Shaping a nanobody against a DUF6265 protein

A tryptophan, with its broad double ring, sits on a strand of this target, a DUF6265 domain-containing protein from Sphingomonadales. Around it lie other aromatic residues, methionines and acidic side chains. The binder is a 119-residue nanobody. Every structure and outcome here comes from computation, and no affinity has been measured.

The target sequence, possibly one domain of the protein: MTHPAPAQTVEGLGWLAGDWAELRGELLTEESWMPPRGGMLIGMNRAGTAERVAMFEFMRIAAGEGGRLALHVQPRGAPASAFPATAFTQNSITFENAAHDYPQRIRYWREGEVLMAEISLADGSKPFRWRFERKR

The starting nanobody: QVQLQESGGGLVQAGGSLRLSCAASGTTFGPYLDGWYRQAPGKQREWVAGIFQNGSTFYADFVKGRFTISRDNAKNTVFLQMNSLKPEDTAVYYCNRKLLGRVVSPGPWGKGTQVTVSS

This is the structural model for those sequences.
Amino acid sequence: MTHPAPAQTVEGLGWLAGDWAELRGELLTEESWMPPRGGMLIGMNRAGTAERVAMFEFMRIAAGEGGRLALHVQPRGAPASAFPATAFTQNSITFENAAHDYPQRIRYWREGEVLMAEISLADGSKPFRWRFERKR
Amino acid sequence: QVQLQESGGGLVQAGGSLRLSCAASGTTFGPYLDGWYRQAPGKQREWVAGIFQNGSTFYADFVKGRFTISRDNAKNTVFLQMNSLKPEDTAVYYCNRKLLGRVVSPGPWGKGTQVTVSS
């Protein structure tokens, strides 16, 4: 007899929490996640330059009906797109929604002190990555 | 804020070449993905090729090997070099710029440029 692997709870996502930034030339991308609390992580990002914001997103990670974690993303406050979690380890999580044109897959993972974020198609093709360092 | 203008379409015989241009006016202050799409009468718009701000390129299977997407950052212009054109490539070609976050934000479309490939 086997049990399905238990869904990871938000309490295992403490490695995502913090204030993060990537500077690529003049392009500044910032992402912040509150520590997990009450079954939810709340996050946000914004991108632009030091002087101008081009875009922002509000985000949350929480278990939906059935206990499976999902990432919800509200670009510029628009209704959320939901990406159920499909894989996780001690320091990584993968969210997928094959119904989207792009992205279909959103990944976060740690490389030491760095937070990595990636969007892609479900098979990992057409990737775009952010390499975030903690803000001071 | 960004406006896009396609140009370079026209009538060409099968086997010929065209180079399409998409000039962006205005400033984009975030990571973006530019794409070429096409739409024949009565058909859905379909993706042709894409180029990320960082230069990585991707192509639809049906055009790989014949078309090349590229960008000139100084001119804020994206190009589609189309070689070995076939009558099936006849369509209005559009460019589009999307902003990248955890999801892709909708962005502006150009008005399109007609490509007609005769037998």

Numbering runs sequentially along each chain and follows no antibody scheme. Each step makes replacements in the current lead, the best nanobody so far, and is compared with it.

Gain, loss or no change from R102H? A predicted loss. In CDR3, the nanobody's R102 forms a salt bridge with target E31 and lies against M59, V73, I106, Y108 and W130. Histidine hydrogen-bonds to target E31, N45, E57 and Y108, but gives up the salt bridge and the contacts with V73, I106 and W130. Arginine's reach and charge seem to matter more, and it stays.

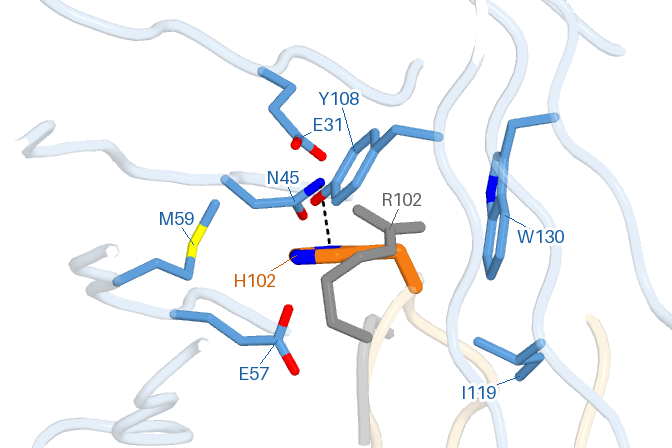
R102H, with the old side chain in gray, the new one in orange, and target residues including E31, E57, Y108 and W130 in blue. Dashes in these pictures mark polar contacts in a single prediction; the discussion ignores those that don't recur across predictions.

If the current lead acquires F29S/N54D, which way does predicted binding move? Downward. The CDR1 phenylalanine rests against target G48, T49 and R52, whereas serine finds no lasting partner. In CDR2, D54 only grazes target K126, and the nanobody shifts position. Losing the ring is a plausible cause, though the two replacements are not tested separately.

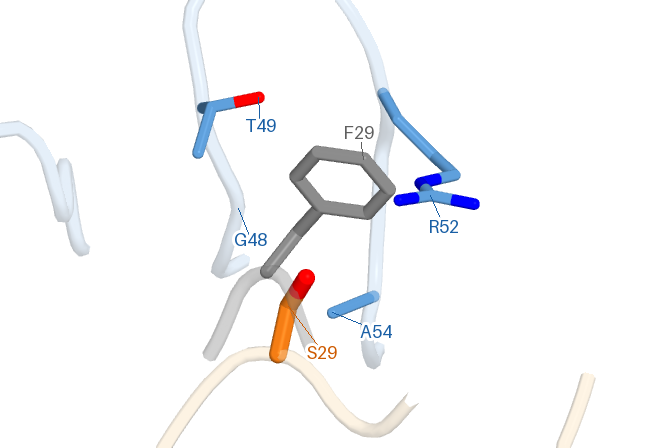
F29S near target G48, T49 and R52.

Is the G101S variant predicted to improve on the current lead? Yes, and it takes over. Glycine at this CDR3 position only brushes target M55, E57, I119 and W130. Serine settles against M55 and hydrogen-bonds to E57, so a small hydroxyl appears to suit the space beside the carboxylate. Elsewhere, nanobody L33 meets target Y102, and nanobody S56 hydrogen-bonds to target K126.

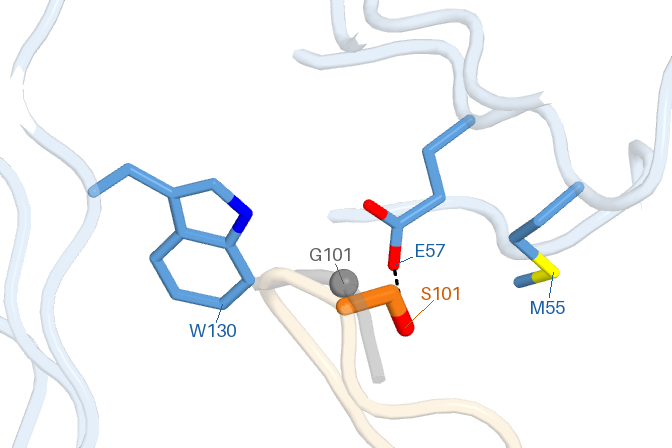
G101S among target M55, E57 and W130.

Does F52T/V104K bring a gain, a loss or no change? A large predicted loss. F52 in CDR2 leans on target Y102 and K126, and threonine holds neither. In CDR3, lysine trades valine's contacts with target Y102 and P103 for a salt bridge to D101. That charge pair apparently cannot repay the lost nonpolar contact, and the pair is dropped.

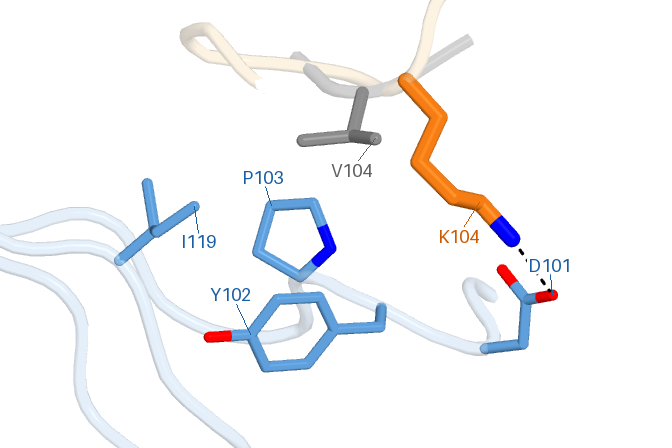
V104K beside target D101, Y102 and P103.

Suppose the current lead takes on G30Q: where does binding go? Probably nowhere, as the prediction stays about flat. Glutamine in CDR1 reaches target L27 and A54, where glycine merely skims L27. The added contact brings no evident benefit, and the lead keeps its glycine.

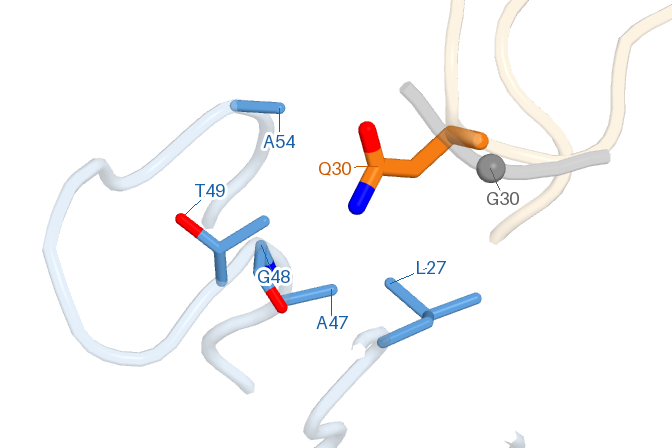
G30Q near target L27 and A54.

Would L100K be an improvement? No, a large step backward in the prediction. The CDR3 leucine sits against target F128, and with lysine the nanobody cannot be placed reliably on the target. There are no new contacts to read, but a charge probably fits poorly on this aromatic surface.

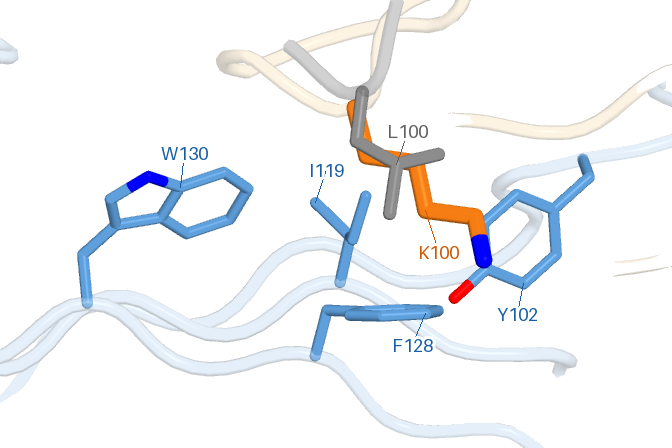
L100K with target Y102, I119, F128 and W130.

Gain, loss or no change from P31S/L33I? A computed loss. Both positions are in CDR1, and both keep their partners: target F128 for position 31 and target Y102 for position 33. The contacts do not explain the result, though proline's rigidity or leucine's shape could matter.

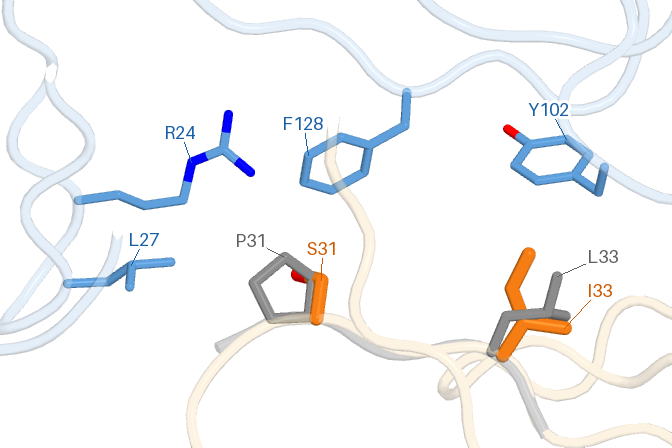
P31S/L33I near target F128 and Y102.

With S56R/V104I added, which direction does predicted binding take? Sharply downward. In CDR2, arginine exchanges serine's hydrogen bond to target K126 for one to the backbone of P127, placing a positive charge near that lysine. Isoleucine in CDR3 keeps valine's contacts with target Y102 and P103. Repulsion or crowding may contribute, but the contacts say little about so large a fall.

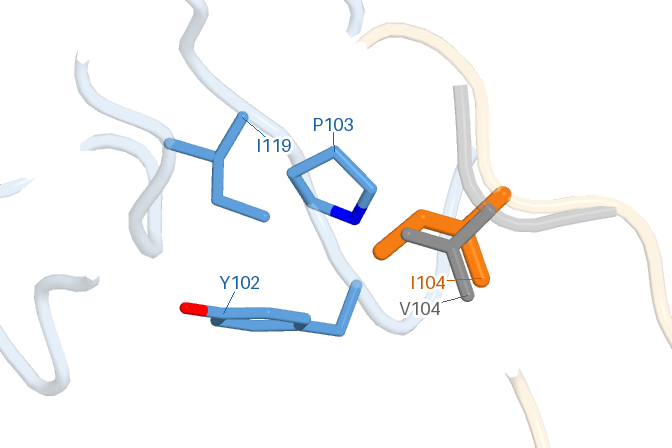
V104I beside target Y102, P103 and I119.

Is F58V/S101K expected to beat the current lead? No, it falls far behind. In the lead, F58 of CDR2 touches target Y102 and L121, while S101 hydrogen-bonds to target E57. The variant yields no trustworthy complex. Lysine may be too long for serine's niche despite the nearby acid, although valine could share the blame.

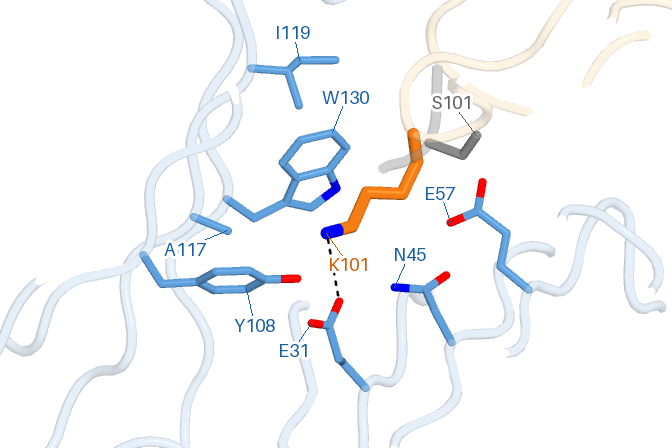
S101K among target E31, N45, E57 and W130.

Does L100Y/S101V mean a gain, a loss or no change? A large predicted loss. Tyrosine keeps target F128 and adds Y102, but valine cannot hydrogen-bond to target E57 and makes only glancing contacts. Next door, nanobody R102 loses target M59 and I106. The missing hydroxyl at 101 is a reasonable suspect, though tyrosine's bulk may also disturb CDR3.

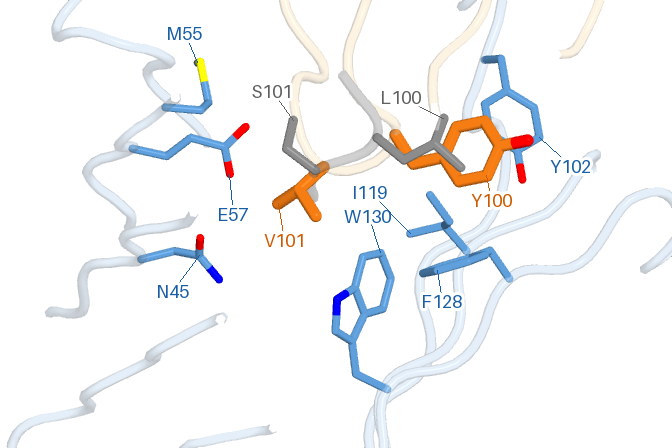
L100Y/S101V with target E57, Y102, F128 and W130.

If the current lead acquires S56L/F58W, how does binding respond? It is predicted to drop steeply. Leucine cannot make serine's hydrogen bond to target K126, and tryptophan retains target Y102 while losing L121. Both CDR2 side chains grow, yet each engages the target less, which suggests a poorer fit.

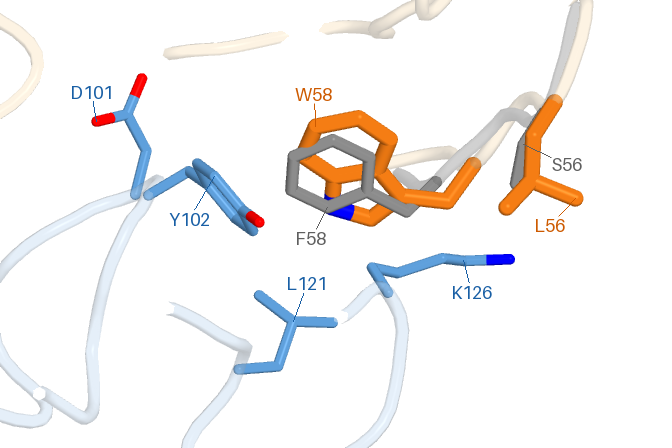
S56L/F58W near target Y102, L121 and K126.

Is F58I/V103G a predicted improvement? Yes, and it becomes the current lead. Isoleucine keeps target Y102 and L121 and adds K126. Glycine in CDR3 sheds valine's contacts with target V73, S81 and F83 but preserves the backbone hydrogen bond to E57. Nanobody K98 swaps its salt bridge with target D101 for a hydrogen bond to the Y102 backbone, and nanobody S56 loses its bond to target K126. A better fit at 58 or a freer CDR3 could account for the gain.

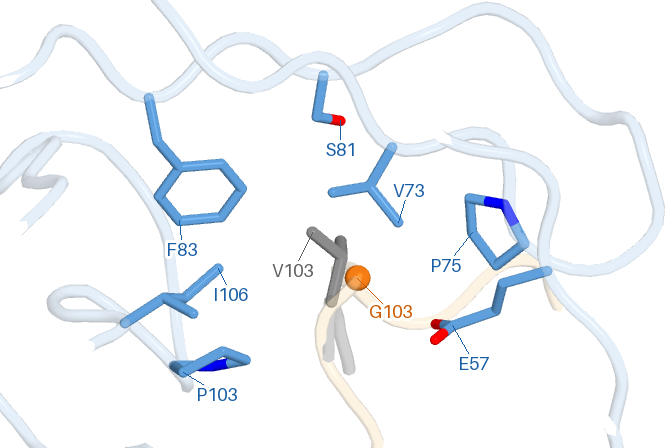
V103G with target E57, V73, S81 and F83.

Gain, loss or no change from S101Y/R102H? A heavy predicted loss, with no dependable placement of the nanobody. The pair removes both the serine that hydrogen-bonds to target E57 and the arginine that pairs with target E31. Histidine has already fared worse alone, and tyrosine probably crowds a spot that suits serine.

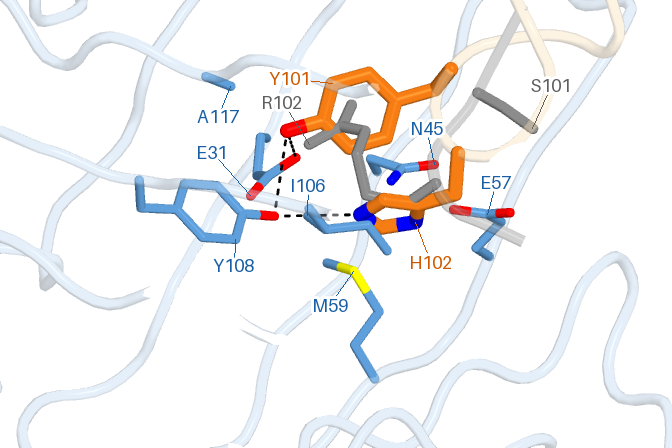
S101Y/R102H among target E31, E57, M59 and Y108.

Should the current lead gain G30Q/V104G, which way does predicted binding go? Upward, making this the new lead. Glutamine again reaches target L27 and A54. Glycine gives up valine's contact with target H100, while nanobody K98 regains its salt bridge to target D101 and nanobody S105 meets target M55. Since G30Q alone is neutral on an earlier lead, a CDR3 resettled by glycine is the likelier explanation, though V104G is never tried alone.

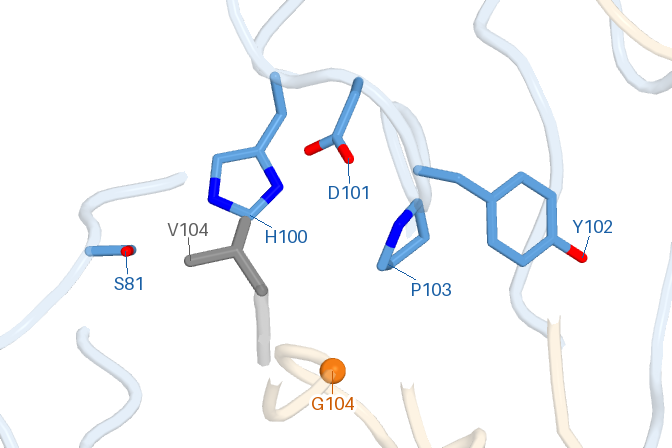
V104G near target H100, D101, Y102 and P103.

Is K98I/S105W expected to improve on the current lead? No, it is a step backward. Isoleucine in CDR3 forfeits lysine's salt bridge to target D101 and hydrogen bond to the Y102 backbone. Tryptophan spreads over target M55, F56, P75 and R76 and hydrogen-bonds to the A54 backbone, where serine touches only M55. The wider contact seemingly fails to offset the lost lysine, or carries a cost of its own.

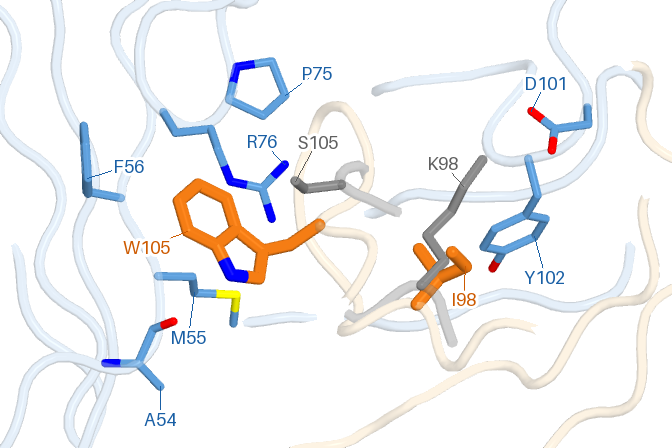
K98I/S105W with target M55, F56, R76, D101 and Y102.

Does S56E/L99Q give a gain, a loss or no change? No real change is predicted, so the lead stands. Glutamate in CDR2 forms a salt bridge with target K126, which serine now scarcely reaches. Glutamine in CDR3 exchanges leucine's contacts with target A54 and M55 for a hydrogen bond to R76. The effects may cancel, or both may be small.

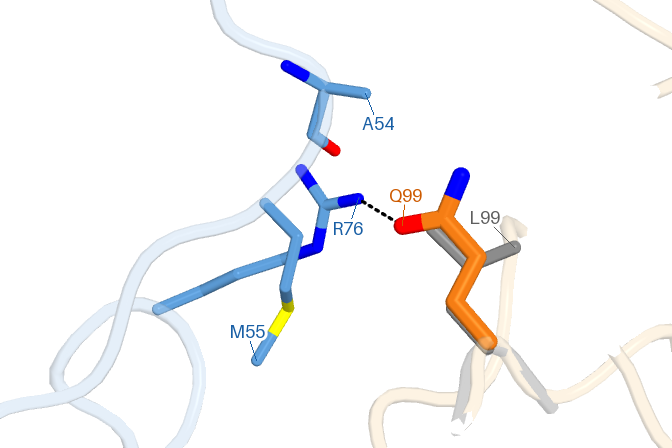
L99Q near target A54, M55 and R76.

The best design overall carries G30Q/F58I/G101S/V103G/V104G. It is predicted to bind far better than the starting nanobody, and its interface is modelled with confidence.

Its sequence: QVQLQESGGGLVQAGGSLRLSCAASGTTFQPYLDGWYRQAPGKQREWVAGIFQNGSTIYADFVKGRFTISRDNAKNTVFLQMNSLKPEDTAVYYCNRKLLSRGGSPGPWGKGTQVTVSS

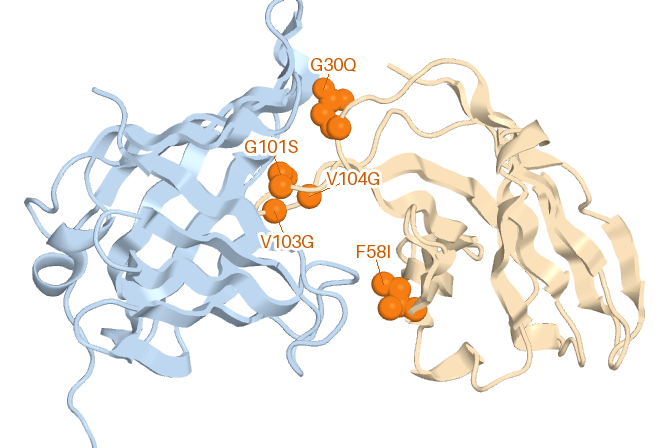
The whole final complex, with the target in pale blue, the nanobody in pale orange and the side chains that differ from the start as orange spheres.

The predictions favor a binder built around CDR3. It wants arginine at 102, pairing with target E31 and lying along M59, I106, Y108 and W130. Before it come a small hydroxyl at 101 for target E57, a leucine at 100 against target F128, and a lysine at 98 for target D101. After it, glycines at 103 and 104 appear in the favored designs, each introduced alongside another replacement, and the backbone of 103 holds target E57.

Around that core, the predictions favor nonpolar contact with target Y102 from nanobody L33, F52 and I58, with P31 against target F128, F29 retained, and the framework's Y37 and W47 meeting target D101. Position 30 accepts glycine or glutamine, and 56 and 99 tolerate glutamate and glutamine together. The changes to avoid are lysine at 100 and histidine at 102 and, on evidence from paired replacements, larger side chains at 101 or 104, arginine or leucine at 56, and valine or tryptophan at 58. Extra contact alone does not guarantee better predicted binding to this target.